Design review of a minibinder against dihydroneopterin triphosphate diphosphatase

The target is dihydroneopterin triphosphate diphosphatase from Pseudomonadota.

Target sequence: MSGKKKIPISVLVVIHDVDKNILLLERSDKKGYWQSVTGSLDSYREPLFDAAKRELKEETGIDADRFELKDWNIARHFKIFRHWAHRYPEDVKFNREYFFSILIPKDLQIKLSPREHSSYCWLNSAEAIERCFSWTNKEAIRDLVKHSSSSK

Starting binder sequence: MTREELIKRYAHLKEVLGMSDEEWQEFVEFIADEDVELEQVQQVLNALYEIAVEELGIEDFFDENR

Folding the sequences together gives this model.
Amino acid sequence: MSGKKKIPISVLVVIHDVDKNILLLERSDKKGYWQSVTGSLDSYREPLFDAAKRELKEETGIDADRFELKDWNIARHFKIFRHWAHRYPEDVKFNREYFFSILIPKDLQIKLSPREHSSYCWLNSAEAIERCFSWTNKEAIRDLVKHSSSSK
Amino acid sequence: MTREELIKRYAHLKEVLGMSDEEWQEFVEFIADEDVELEQVQQVLNALYEIAVEELGIEDFFDENR
């Protein structure tokens, strides 16, 4: 069986509105696990920006070309969980994750991929930080809020 | 730095990341692919290097004492 292993390089896209409400998606395979848009490169040849656009379209139906997708040029490592380890090359234990954000109107229609996510919600930033399951996702939302509030 | 020099410099990635010979050959072909921008090759190499350093817990990835 020729299943492709995941590349241990991924993107995370914080989706937000003008008021810094955050869109989170609930995983279909783990009820109660909420996250921003995330996914690995499909190929070493795929630029990170293109992976972010592709994942947004696949997971939410958002056409990133209509909006301002921002590359933060920030990376963090997270440990690959044991139940996902078989999807990565042998001996790979960490994933390097690159961060993006996209500003959309809150009333934009979201079209989920039901195989990946079962529901979505808009939360204020504090609630989103509490709700999302991964520490890198939480840090990304904290970073977004910091930048937005630094002017005054 | 040339594509050939990058392949030699990052050869330790094969062992560290547990790549099969076939996976490594595909990766070398990616590095050597002139249709891929050098910036993209460097981005991927840096990303995998940073993972390798984290997994090894050592500071001498490029050490000549191998």

The structures and binding effects described here may be plausible, but all are computed predictions, not measurements.

The first candidate makes two changes to the starting binder, D33A and L48I. Once they are introduced, the predicted interaction with the target weakens greatly. In the parent, meaning the best design so far, D33 forms a salt bridge with target R45, and L48 rests against target P8, I9 and Y44. The candidate has no reliable placement on the target. Alanine removes a charge and isoleucine reshapes a hydrophobic contact, so either could be responsible.

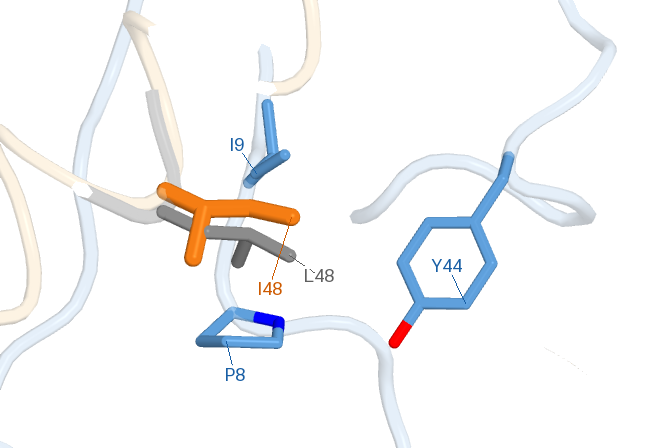
L48I on the parent's pose near target P8, I9 and Y44, with the old side chain gray, the new one orange and target residues blue. Throughout, dashed lines are the polar contacts of just the one model drawn; a bond that most other predictions lack is treated as absent in the text.

The next change is F27G, and the binder's predicted hold becomes far looser. F27, in the binder's second helix, lies against target Y44, and without it no convincing complex emerges. Glycine removes the side chain and favors helices poorly, so it may cost both the contact and the structure behind it.

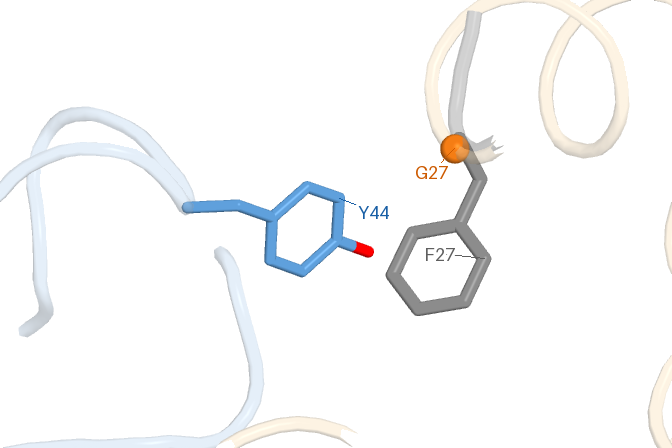
F27G on the parent's pose, beside target Y44.

Under D33L and E54R, the interface is expected to become much weaker. Leucine cannot replace the salt bridge to target R45, and arginine reverses the charge where the binder's third helix meets target F94. The new contacts are uncertain. Both candidates lacking D33 fare badly, but each carries another change that could explain the loss.

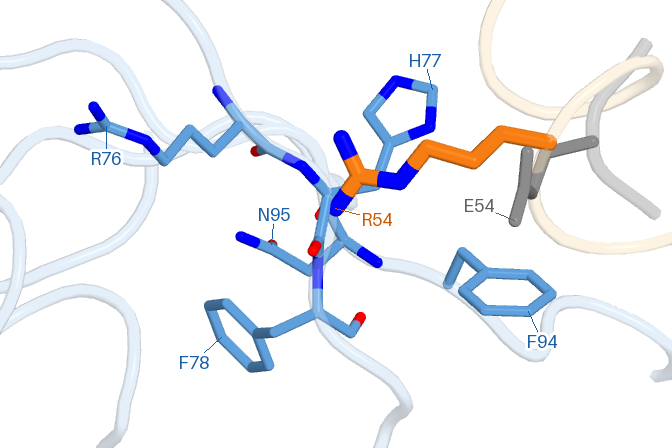
E54R on the parent's pose, near target R76, H77 and F94.

Once Q40Y is introduced, the modelled interaction weakens sharply. Q40, in the binder's third helix, hydrogen bonds to the backbone of target Y44 and E46 and touches target R45 and P47. The candidate cannot be placed with confidence, perhaps because a long, rigid tyrosine does not fit against this loop.

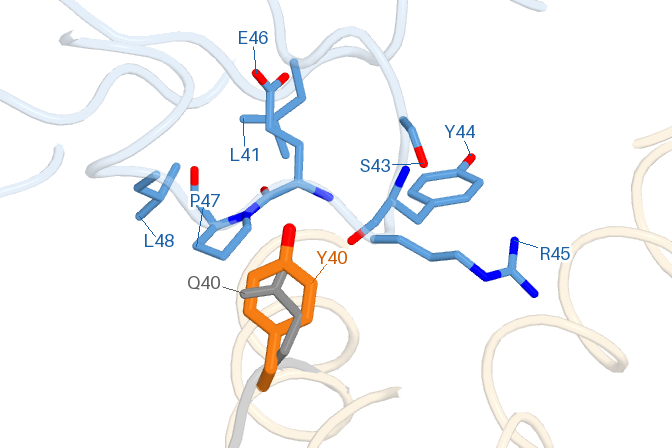
Q40Y on the parent's pose, near target Y44, R45, E46 and P47.

The changes Q40H and E55N come together, and the predicted hold is tighter. H40 keeps the hydrogen bond to the backbone of target Y44 and the contacts with R45 and P47, but gives up the bond to E46. At binder position 55, glutamate touches target V92, K93 and F94 and bonds to the backbone of the latter two. The shorter, neutral asparagine bonds to the backbone of target D91 and K93 and still leans on K93.

Elsewhere, binder L17 gains a backbone hydrogen bond with target D91, and binder E54 now touches and hydrogen bonds to target H77. These additions may explain the gain, though neither change can take sole credit. This candidate becomes the parent.

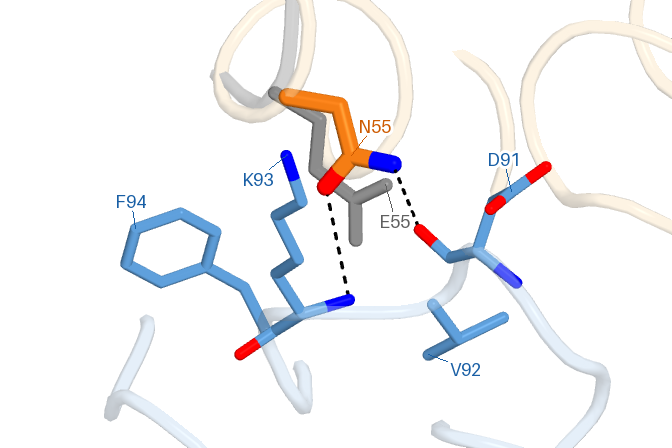
E55N beside target D91, V92, K93 and F94.

Under E23W and F27W, the predicted interface becomes far weaker, with no dependable binding arrangement. In the parent, E23 only grazes target K5 and P89, while F27 meets target Y44. Two bulky indole rings on the same helix face may crowd this edge of the site.

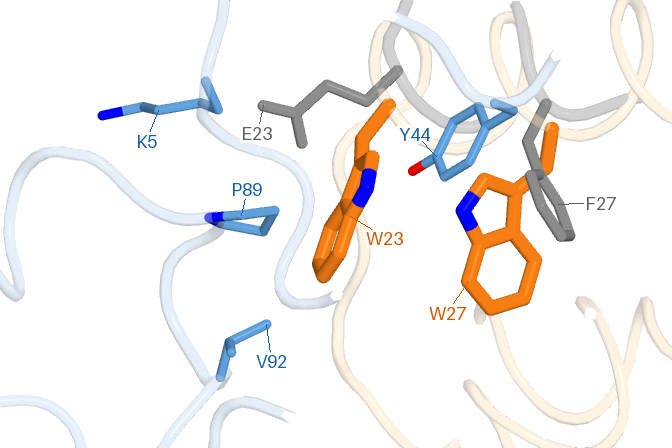
E23W and F27W on the parent's pose, near target K5, Y44, P89 and V92.

Once F27L and N55E are introduced, the predicted interaction stays about the same, and the parent is retained. L27 still meets target Y44, which binder E26 now also touches. The restored E55 bonds to the backbone of target K93 and F94 instead of D91 and K93, and binder E54 loses its contacts with target H77. The changes could each be neutral, or they could cancel.

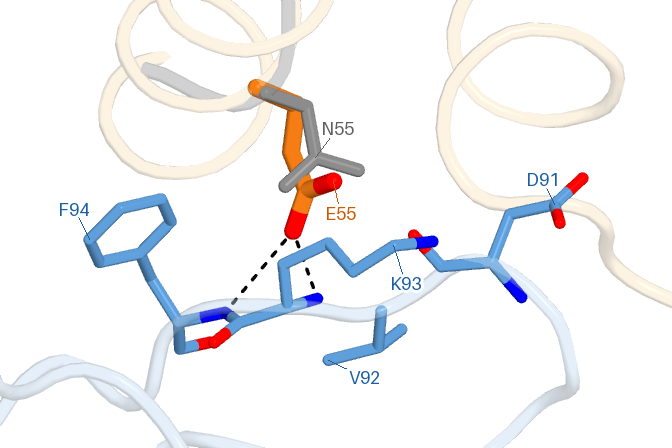
N55E beside target D91, V92, K93 and F94.

With the change E29W, the computed hold is looser. Both glutamate and tryptophan merely brush target R45 from the second helix, so the contacts do not explain the result. Losing a negative charge near that arginine is one possible cause.

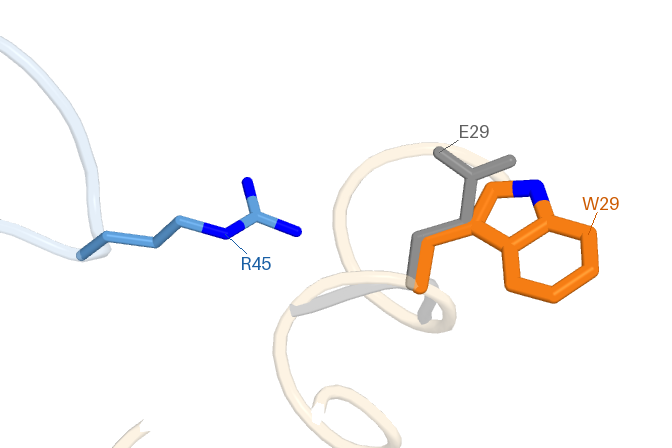
E29W near target R45.

Under H40K, the interface is predicted to become weaker. Lysine still touches target R45, but it loses target P47 and bonds to the backbone of E46 instead of Y44. Binder E50 also loses contact with target R96. A compact ring may suit this loop better than a flexible, positively charged chain beside an arginine.

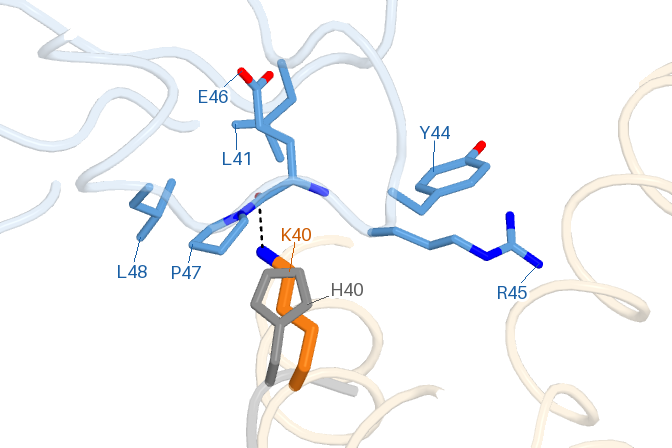
H40K near target Y44, R45, E46 and P47.

Once I51W is introduced, the modelled interaction weakens greatly. Binder I51 sits against target P8, F94 and R96, and the candidate finds no trustworthy placement. A space that accommodates isoleucine is probably too small for tryptophan.

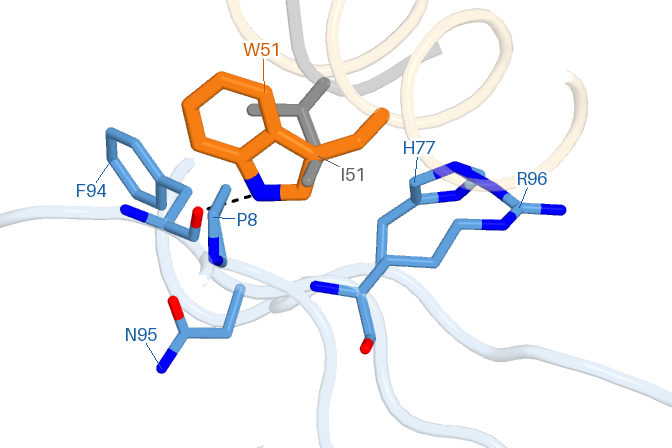
I51W among target P8, H77, F94, N95 and R96.

The next changes are F27Y and E50N, which leave the predicted hold far looser. Y27 still touches target Y44 and N50 still touches target R96, so the contacts offer no explanation. An added hydroxyl in a hydrophobic contact could matter, as could the loss of a negative charge beside arginine.

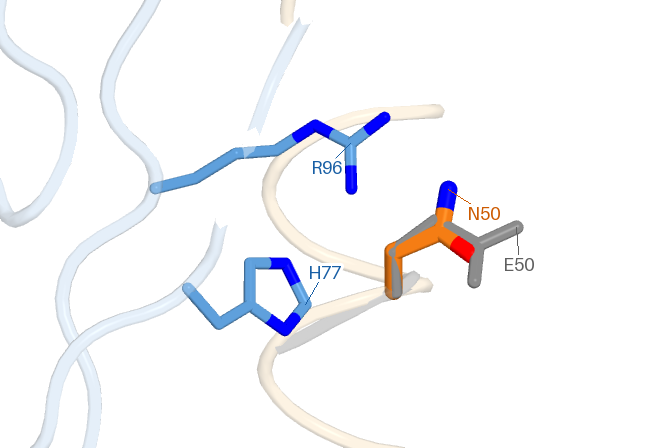
E50N near target H77 and R96.

Under E23H and L48A, the interface is expected to become much weaker, and no reliable complex is modelled. Binder E23 is peripheral, near target K5 and P89, whereas binder L48 covers target P8 and I9. A gap left by alanine is a plausible cause, although histidine may contribute.

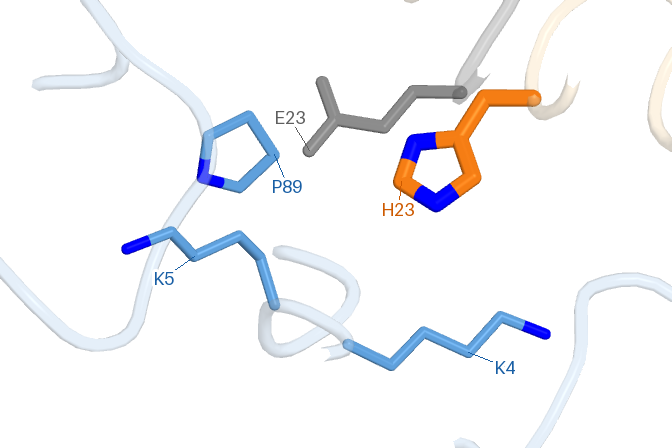
E23H near target K4, K5 and P89.

Once L48E is introduced alone, the predicted interaction weakens sharply and the binder's placement becomes uncertain. Target P8 and I9 offer nonpolar surfaces, which suit leucine but would do little to compensate a carboxylate for leaving water.

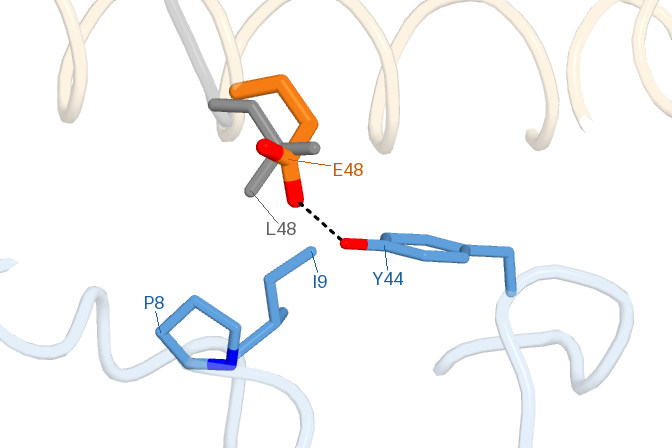
L48E beside target P8, I9 and Y44.

The changes F30L and E54D make the computed hold far looser, with no clear bound arrangement. In the parent, F30 lies across target Y44 and R45, while E54 touches target H77 and F94 and hydrogen bonds to H77. Both replacements are shorter, and either may fail to reach its partners.

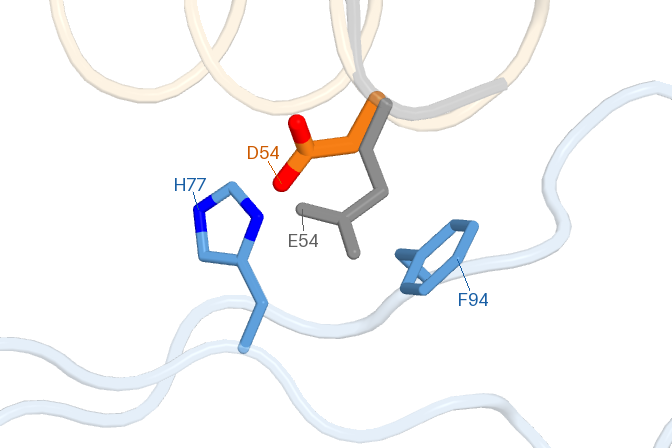
E54D beside target H77 and F94.

Under H40Y and E54D, the predicted interface becomes much weaker, and the new contacts cannot be assigned. Aspartate may fall short of target H77, but its effect is never tested alone. Tyrosine at binder position 40 already fares badly by itself in the starting design, which suggests it may again crowd the loop around target Y44.

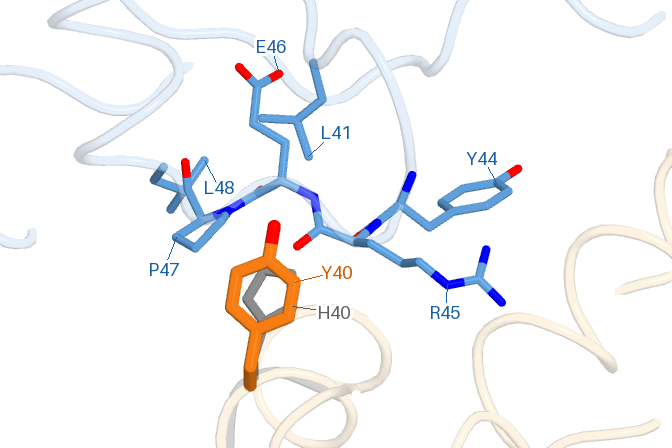
H40Y on the parent's pose, near target Y44, R45, E46 and P47.

Once F27L is introduced alone, the predicted interaction strengthens, and this candidate becomes the parent. Leucine keeps the contact with target Y44, and binder E26 gains one. The smaller side chain may let the helix settle closer while retaining hydrophobic surface that glycine lacks. Since F27L with N55E only matches the same parent, asparagine appears preferable at position 55 in this setting.

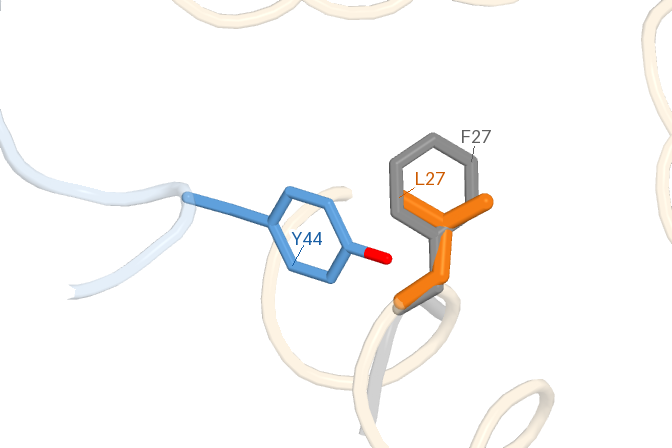
F27L beside target Y44.

The best design carries F27L, Q40H and E55N. Its interface is modelled with confidence, and it is predicted to bind far better than the starting binder.

Final binder sequence: MTREELIKRYAHLKEVLGMSDEEWQELVEFIADEDVELEHVQQVLNALYEIAVENLGIEDFFDENR

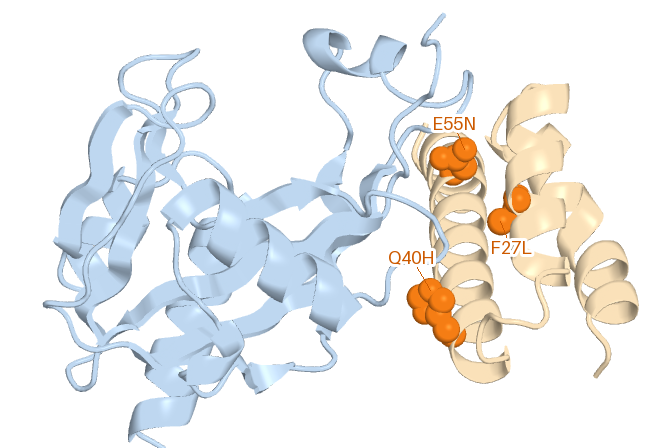
The final complex, with the target pale blue, the binder pale orange and the changed side chains L27, H40 and N55 as orange spheres.

The predictions favor a binder that surrounds target Y44 and R45 with closely fitted side chains. Binder L27, F30 and V44 cover the tyrosine, while F30, V36 and the salt-bridging D33 meet the arginine. Leucine does best among the residues tried at binder position 27. Position 40 suits a moderately sized polar residue that bonds to the backbone of target Y44, though histidine is never compared with glutamine in isolation.

Along the third helix, the predictions favor medium-sized aliphatic residues at binder positions 48 and 51, facing target I9 and P8, and asparagine at 55, bonding to the backbone of target D91. Binder E50 lies against target R96, and binder E54 against target H77 and F94. Keeping these two glutamates, along with F30 and D33, is prudent, although the evidence for all four comes from paired changes. The clearest things to avoid in the binder are glycine at 27, tryptophan at 29 or 51, tyrosine or lysine at 40, and glutamate at 48.